# Fitting a nanobody to the helices and loops of a TerB family protein

The chemical problem at this site was how to cover exposed aromatic and aliphatic side chains while accommodating the charged groups and loop backbone around them. The target was a TerB family tellurite resistance protein from a Cyclobacteriaceae bacterium, possibly just one domain of it. All structures and binding effects described here were predicted by computer, not measured.

Target sequence: MEQNTYFDALLYLLRVIVYADGVFDEDEVRAIKDICKQEDVSEEYYGDFVSRTKGFSEKKMYQNGIDMIQECTLDEQLRTFAWLYKIAEVDGKVHVKEVRFLLYSLRHTDIEFAQVEKKAGELPAILV

Starting nanobody: QVQLQESGGGLVQAGGSLRLSCAASGSTSRIKITGWYRQAPGKEREFVAGIDLLGGPVYADSVKGRFTISRDNDTVYLQMNSLKPEDTAVYYCAASLSGFTWDEEDFDYWGQGTQVTVSS

Predicted complex (target, then binder):
């Protein structure tokens, strides 16, 4: 399986934002599957990613995600953060911990929150 | 609290197949990953396969290509094909609420195990 920097950055950060605090949310799971389809991240690629990251701690997953997102293009960075923004607003509610995660993550980039909001409005709706 | 119940173990000839099931009950909405471990007599418990919320499977090298893990709601299945005598063990289902590592110590709940015996 050929590795893709954008796909890995996206997957690292998506897994951290959803798996933090241990609450299963069926809507978030559906949303992530929809995001993967829209970004052409195959089920096979996702399975390979999970296998490659077996044993990674939350800290390592996040550090890798932040390191790799900085290697992505500006558009890839914006798309990634915009997807995270849409996850934080799934079901029409603002999830405070997920917004804090997003804001903290943006500090590692030159991207402003307003750019993320604008980009999120341009991306396709996710299934809720 | 989460309760895990394995089923589907038994005796099978080498080359045969078995399908294990792990049914979860209780407070299952917080389970992030479910895994299968096995322990043969005199050996340490070892990871076999696992699956996350998104259906991403992970396999030990020794079973890759022969075993398939899948999930349907609160039940996780392990389809075991081309079984070998070396697969003989007690198989344990385990669940983790953290979802980040597949290390044995990070699994919060364990089933009581189901025996799989593969004869020559």
């Amino acid at each position: 399986m050929e590795q893709n920097t954008y796909f890995d950055a996206l997957l690292y950060l998506l897994r951290v934002i959803v798996y933090a605090d241990g609450v299963f949310d069926e809507d978030e799971v559906r949303a992530i599957k929809d995001i993967c389809k829209q970004e052409d991240v195959s089920e096979e690629y996702y399975g390979d990613f999970v296998s490659r990251t077996k044993g990674f701690s939350e800290k390592k997953m996040y550090q890798n995600g932040i390191d790799m997102i900085q290697e992505c293009t500006l558009d890839e960075q914006l798309r990634t953060f915009a997807w995270l923004y849409k996850i934080a607003e799934v079901d029409g509610k603002v999830h405070v911990k997920e917004v804090r995660f997003l804001l903290y993550s943006l500090r590692h980039t030159d991207i402003e929150f307003a750019q993320v909001e604008k980009k999120a409005g341009e991306l396709p709706a996710i299934l809720v | 609290q989460v309760q895990l119940q394995e089923s589907g173990g038994g005796l099978v000839q080498a080359g045969g197949s078995l399908r294990l099931s792990c049914a979860a009950s209780g407070s299952t909405s917080r389970i992030k990953i479910t895994g299968w471990y096995r322990q043969a007599p005199g050996k340490e418990r070892e990871f076999v396969a696992g699956i996350d919320l998104l259906g991403g499977p992970v396999y030990a090298d020794s079973v890759k290509g022969r075993f398939t893990i899948s999930r349907d709601n609160d039940t996780v299945y392990l389809q075991m094909n081309s079984l070998k005598p070396e697969d003989t063990a007690v198989y344990y289902c385990a669940a983790s609420l953290s979802g980040f590592t597949w290390d044995e110590e990070d699994f919060d709940y364990w089933g009581q195990g189901t025996q799989v015996t593969v004869s020559s």

Numbering is sequential along each chain and follows no antibody scheme. In the starting model, the nanobody's CDR1 lay against target Tyr19 and Phe24, CDR2 reached the helical surface around target Val29 and Tyr46, and CDR3 stretched from target Arg15 to Lys54. Every replacement below was made in the nanobody.

## CDR3 and the neighbouring loops

The first mutant, K32Y/F100P/T101G/D103Y, ranked far worse than the start. It could not be placed reliably on the target. Originally, binder Lys32 had rested on target Tyr19, Phe100 on target Val16, Tyr19, Glu58 and Met61, and Thr101 on target Gly55, while Asp103 had no lasting contact. Proline may have distorted CDR3, but no single replacement could be blamed.

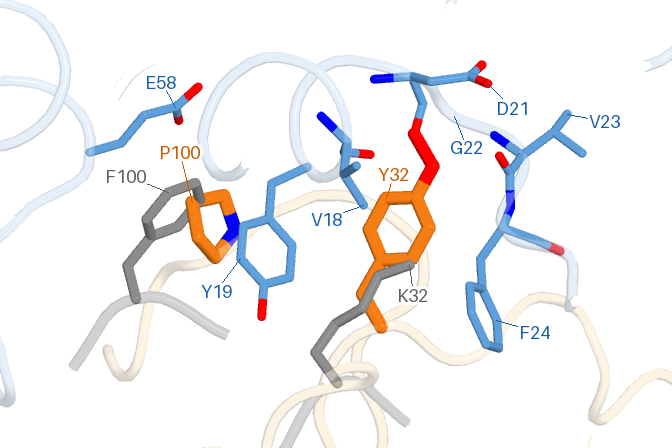
F100P and K32Y near target Tyr19, Phe24 and Glu58, with old side chains gray, new ones orange and target residues blue. In every panel, a dashed line is a polar contact in that particular model; the text counts only contacts that most of the models share.

F100M alone also produced a large predicted loss, with no convincing docked position. Methionine is hydrophobic like phenylalanine, but more flexible and not flat. In this background, it apparently could not stand in for the ring against target Val16, Tyr19, Glu58 and Met61.

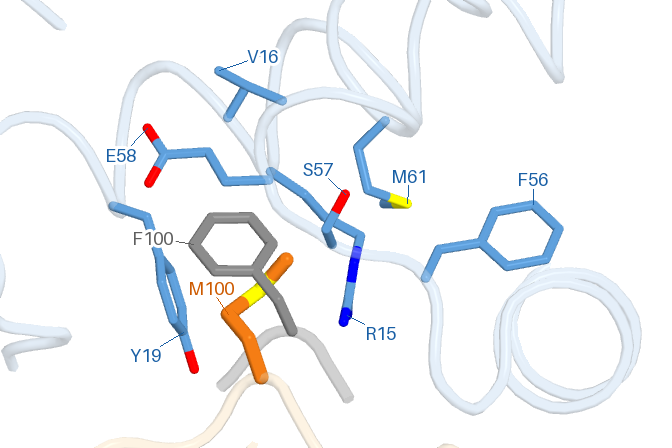
F100M among target Arg15, Val16, Tyr19, Glu58 and Met61.

S29G/G56E/L97I/S98G ranked far below the start and left the binding mode unresolved. Binder Ser29 had packed against target Phe24 and shared a backbone hydrogen bond with it. Binder Gly56 and Ser98 had only grazed the target, and Leu97 had no steady partner. The new glycines may have loosened the loops, or glutamate may have crowded the helix bearing target Tyr46.

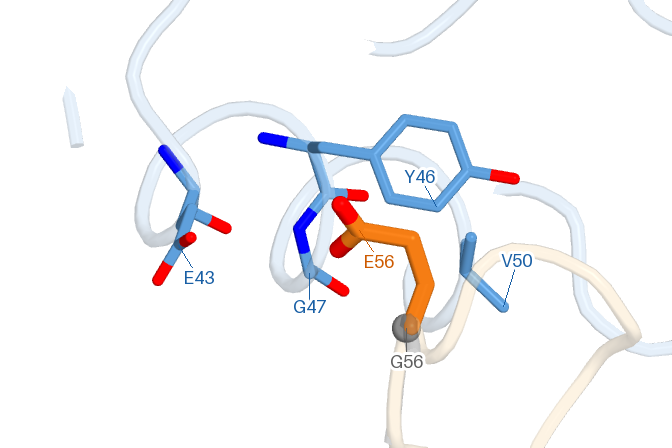
G56E, laid onto the earlier pose, beside target Glu43, Tyr46, Gly47 and Val50.

R30K/D52R/G99E/F100Q was another large predicted loss, again without a dependable complex. Binder Asp52 had formed a salt bridge with target Arg15 and hydrogen bonds to Tyr19 and Tyr46, so arginine would plausibly bring repulsion. The mutant also altered binder Gly99, whose backbone had bonded to target Arg15, made position 100 polar, and replaced the peripheral Arg30.

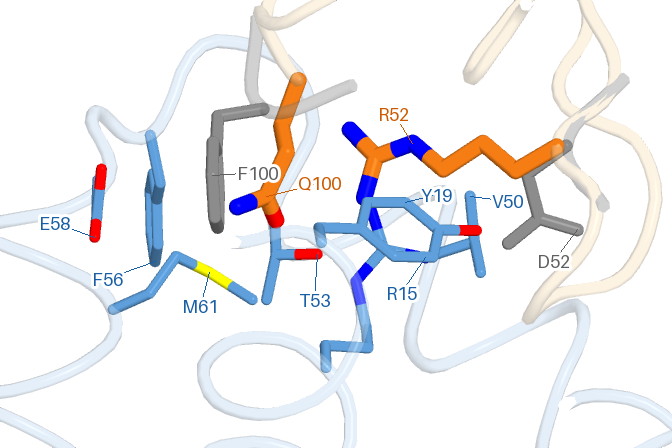
F100Q and D52R, laid onto the earlier pose, near target Arg15, Tyr19 and Met61.

## The target's Gly55 loop and Tyr19 patch

P57K/T101G/D103N brought a predicted gain and became the best design so far. Where binder Thr101 had leaned on target Gly55, Gly101 formed a hydrogen bond with target Phe56, backbone to backbone. Binder Asn103 now brushed target Gly55, and Lys57, like the proline before it, hardly met target Gly47. Glycine's freedom may have let the backbones approach, though the replacements were not tested separately.

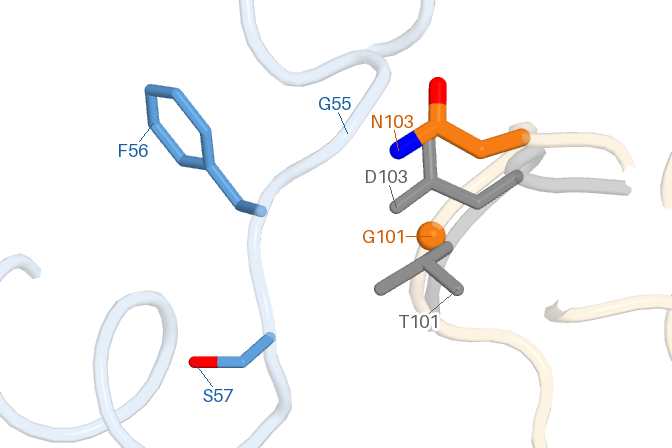
T101G and D103N beside target Gly55, Phe56 and Ser57.

K32F/L53I/L97V/F100M ranked far better still and was carried forward. Binder Lys32 had touched target Tyr19 and bonded to the Gly22 backbone, whereas Phe32 packed against Arg15, Tyr19 and Phe24. Binder Met100 kept most of the old ring's partners and added target Arg15. Ile53 retained target Phe24 but lost Val29, and Val97 skimmed Tyr19.

The backbones of binder Ser98 and Gly99 now bonded to target Tyr19, with Gly99 releasing Arg15. Since F100M alone had ranked far worse, its effect evidently depended on its surroundings. Perhaps a ring at position 32 and a flexible chain at 100 shared this patch well.

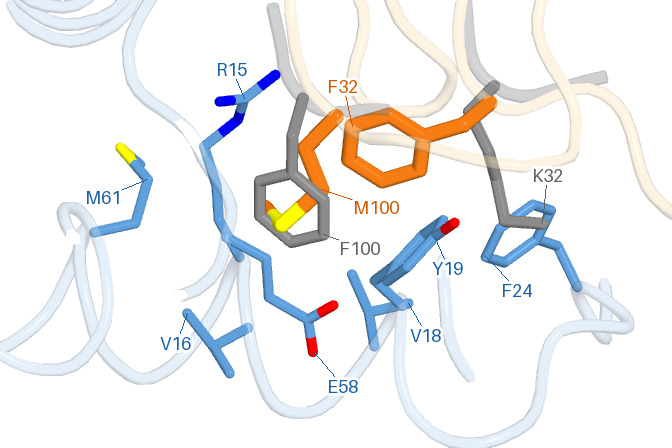
F100M and K32F around target Arg15, Val16, Tyr19, Phe24 and Met61.

## CDR2 and the flanking hydrophobic contacts

V58T ranked worse than the best design so far. Binder Val58 had packed on target Val50 and Lys54. Threonine kept Val50 and gained packing and a hydrogen bond with Ser51, but lost Lys54. The two side chains are similar in shape, so the new bond probably did not repay the cost of swapping a methyl for a hydroxyl.

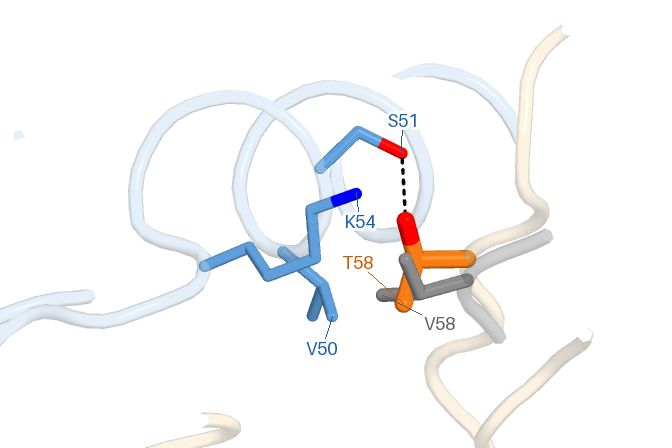
V58T beside target Val50, Ser51 and Lys54.

With S29A/I31Y/F32G/L54M, the predicted loss was large. Binder Gly32 offered only a backbone hydrogen bond to target Tyr19 in place of the ring's broad packing. Ala29 lost its bond to target Phe24, and binder Ser98 and Gly99 lost theirs to Tyr19. Tyr31 stayed marginal, while Met54 kept leucine's contacts with target Val29, Ile32 and Tyr46 and added Lys33. A new salt bridge from binder Arg30 to target Glu26 apparently could not compensate.

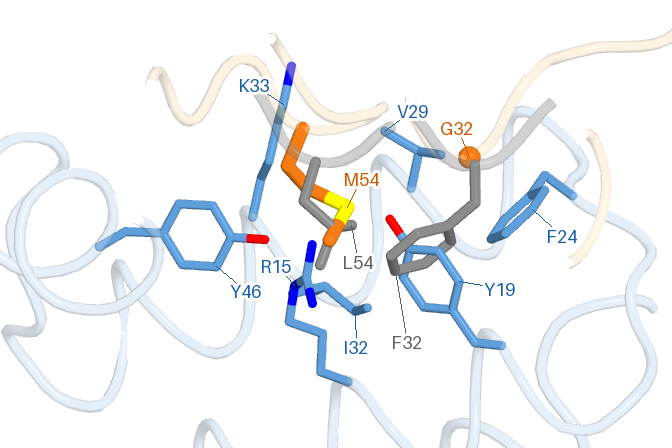
L54M and F32G with target Arg15, Tyr19, Phe24, Val29, Ile32 and Tyr46.

M100G ranked far worse. Methionine had spanned target Arg15, Val16, Tyr19, Glu58 and Met61, while glycine scarcely reached Tyr19. The backbone bonds from binder Ser29 and Ser98 disappeared too, suggesting that this side chain helped seat the whole interface.

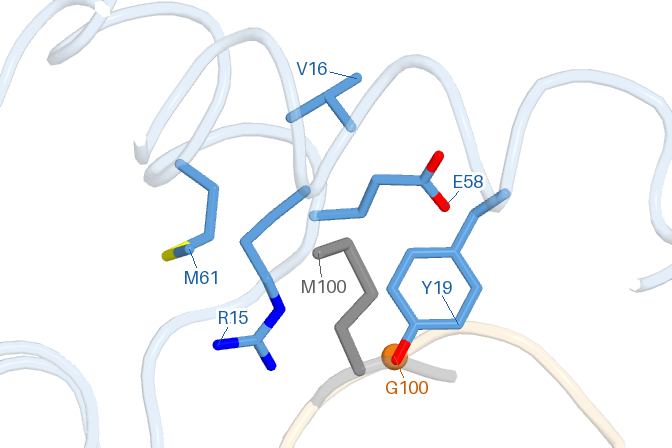
M100G facing target Arg15, Val16, Tyr19, Glu58 and Met61.

A large predicted loss also followed S29A/F32N/D52E/L54T, which yielded no trustworthy docking. Small polar side chains replaced binder Phe32 and Leu54, probably covering their hydrophobic partners poorly. Glutamate preserved Asp52's charge, but its extra length may have misplaced the carboxylate that had joined target Arg15 and Tyr46. These effects, and that of Ala29, could not be separated.

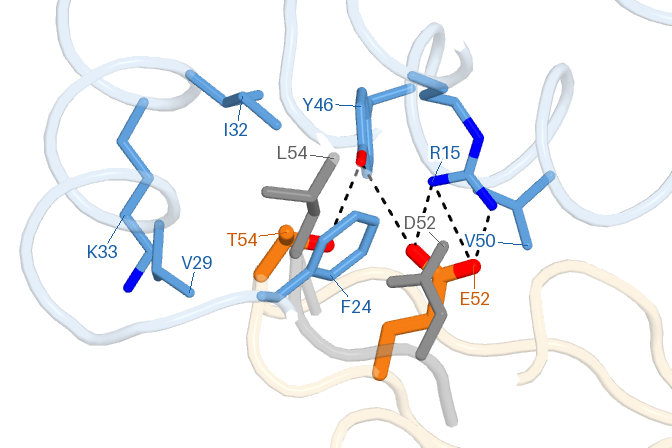
L54T and D52E near target Arg15, Val29, Ile32 and Tyr46.

## Along the CDR3 backbone

G99L ranked far below the best design so far. Leucine packed on target Arg15, and its backbone bonded there instead of to Tyr19. Meanwhile, binder Phe32 lost target Arg15, and Ser29 and Ser98 lost their backbone bonds. The added bulk seemed to displace established contacts.

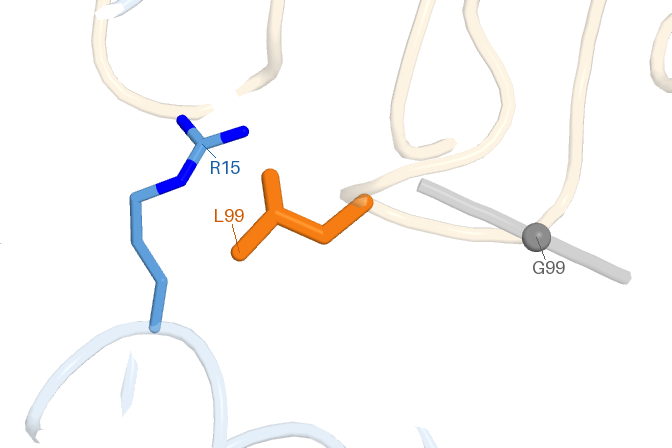
G99L beside target Arg15, with the old binder laid onto the new pose.

G99I likewise gave a large predicted loss, this time without a credible bound arrangement. Isoleucine branches close to the backbone, where glycine had bonded to target Tyr19. Together with the leucine result, this suggested little room for a bulky side chain.

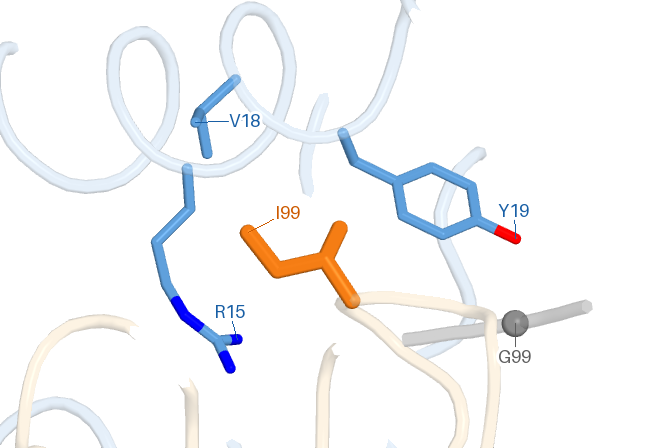
G99I, laid onto the earlier pose, near target Arg15, Val18 and Tyr19.

K57P/M100F/W102F ranked far worse, and its placement was uncertain. Binder Lys57 had been peripheral, Met100 had filled the patch by target Tyr19, and Trp102 had packed on target Val50 and Lys54. The restored Phe100 might have competed for space with binder Phe32, but no reliable contacts were available to check this.

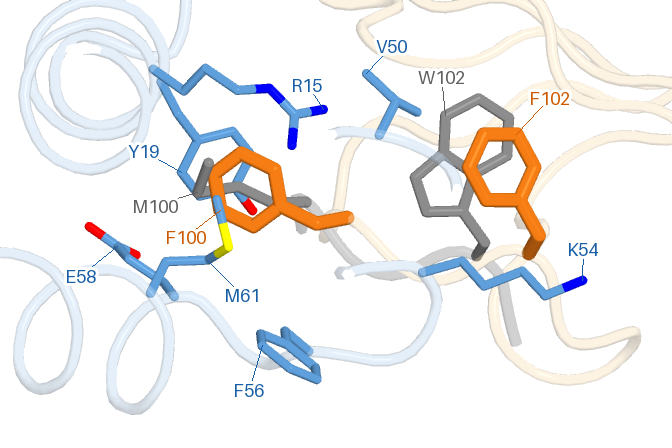
M100F and W102F near target Arg15, Tyr19, Val50, Lys54 and Met61.

R30K/S98K/G101T came out as a predicted loss. Binder Lys30 packed on target Val23, which arginine had only grazed, and Lys98 kept the backbone bond to target Tyr19. Thr101 returned to target Gly55, where glycine had lightly touched Phe56. Binder Gly99 lost its bond to Tyr19, perhaps because its loop had shifted.

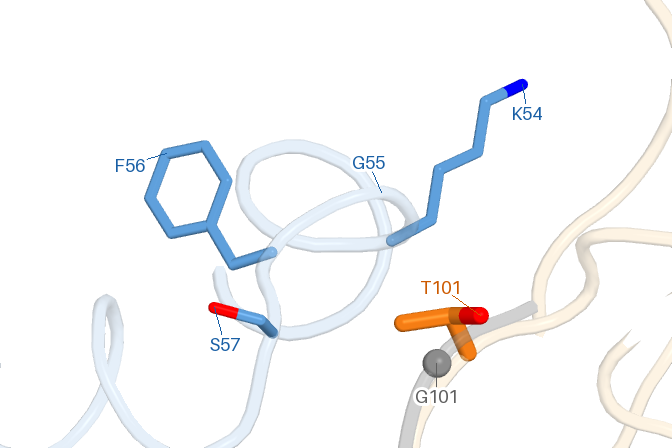
G101T beside target Lys54, Gly55, Phe56 and Ser57.

W102F on its own ranked better and became the best design so far. Phenylalanine preserved tryptophan's packing on target Val50 and Lys54 and added a hydrogen bond between its backbone and that of Lys54. Binder Met100 and Asn103 gained bonds to target Arg15 and Gly55, although framework Phe47 lost contact with target Lys54. The smaller ring probably let CDR3 settle closer, and this replacement alone was unlikely to explain the K57P/M100F/W102F result.

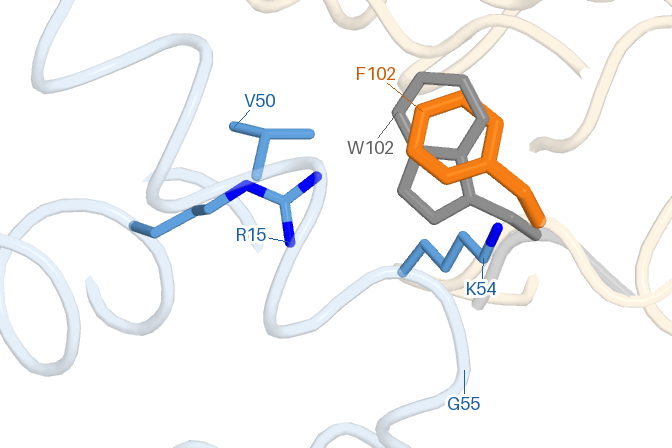
W102F with target Arg15, Val50, Lys54 and Gly55.

## CDR1 against target Tyr19 and Phe24

I31V/F32K/G55S/S98G ranked far worse than that design. Binder Lys32 packed on target Tyr19 and Gly22 and bonded to the Tyr19 backbone, but no longer covered Arg15 or Phe24. Binder Gly98 and Ser29 lost their backbone bonds, and Met100 lost its packing on target Arg15. Binder positions 31 and 55 remained marginal, making the changes at 32 and 98 the likelier causes.

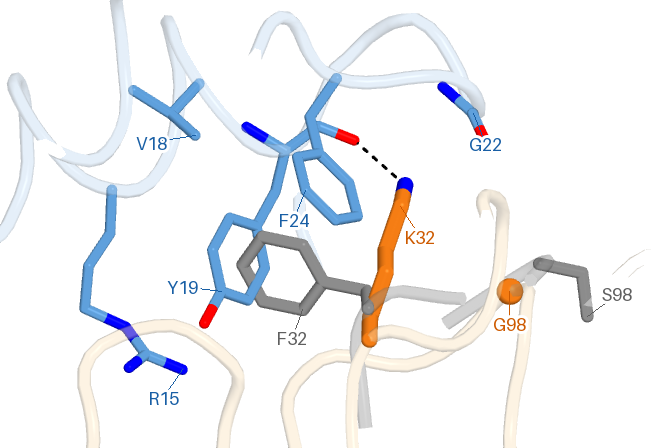
F32K and S98G near target Arg15, Tyr19, Gly22 and Phe24.

F32I by itself caused a large predicted loss. The binder's isoleucine retained target Phe24 but missed Arg15 and Tyr19. Binder Ser29 and Phe102 lost their backbone bonds, and Met100 slipped off target Met61, despite some new packing elsewhere. Hydrophobicity alone was evidently insufficient, and the ring's flat, broad face seemed to matter.

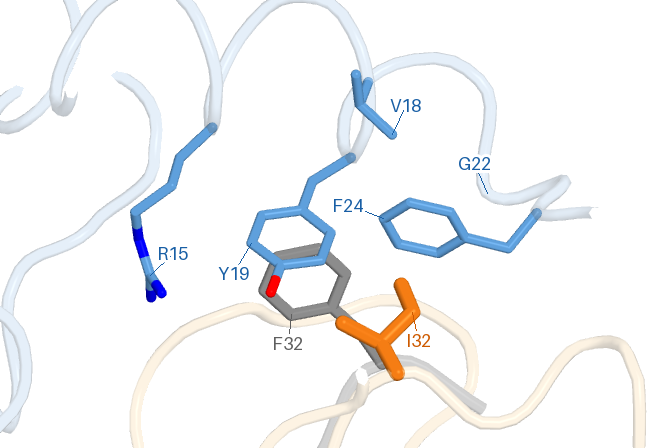
F32I beside target Arg15, Tyr19 and Phe24.

## What this target wants from a binder

The best design overall carried K32F/L53I/P57K/L97V/F100M/T101G/W102F/D103N. It ranked far better than the start, and its interface was modelled with confidence.

Final nanobody: QVQLQESGGGLVQAGGSLRLSCAASGSTSRIFITGWYRQAPGKEREFVAGIDILGGKVYADSVKGRFTISRDNDTVYLQMNSLKPEDTAVYYCAASVSGMGFNEEDFDYWGQGTQVTVSS

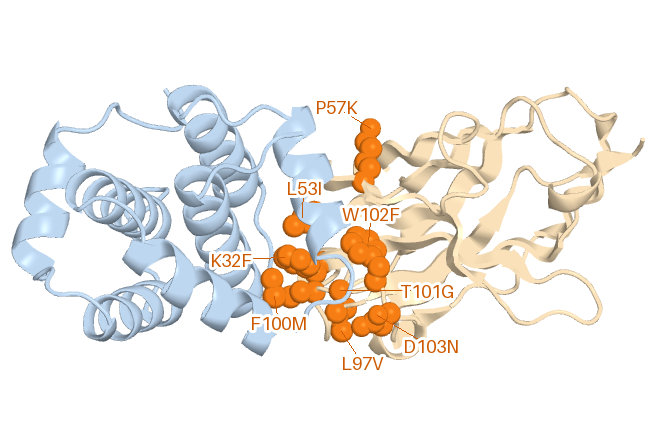
The final complex, with the target pale blue, the binder pale orange and side chains that differ from the start as orange spheres.

The predictions favored an aromatic ring at binder position 32, covering target Arg15, Tyr19 and Phe24. Alongside it, they favored a long hydrophobic methionine at 100, reaching from Arg15 to Met61. In CDR2, valine suited the surface at target Val50 and Lys54. Asp52 supplied a carboxylate for target Arg15 and Tyr46, and Leu54 covered target Val29 and Ile32, though neither was varied alone.

Close backbone approach was also favored, with Ser29 at target Phe24, Ser98 at target Tyr19, glycine at 99 and probably 101, and phenylalanine over tryptophan at 102. The changes to avoid were bulk at 99, a hydroxyl at 58, removal of the ring at 32 and stripping the side chain at 100. An added contact often accompanied a predicted loss when established ones disappeared, so each replacement was best judged together with its neighbours.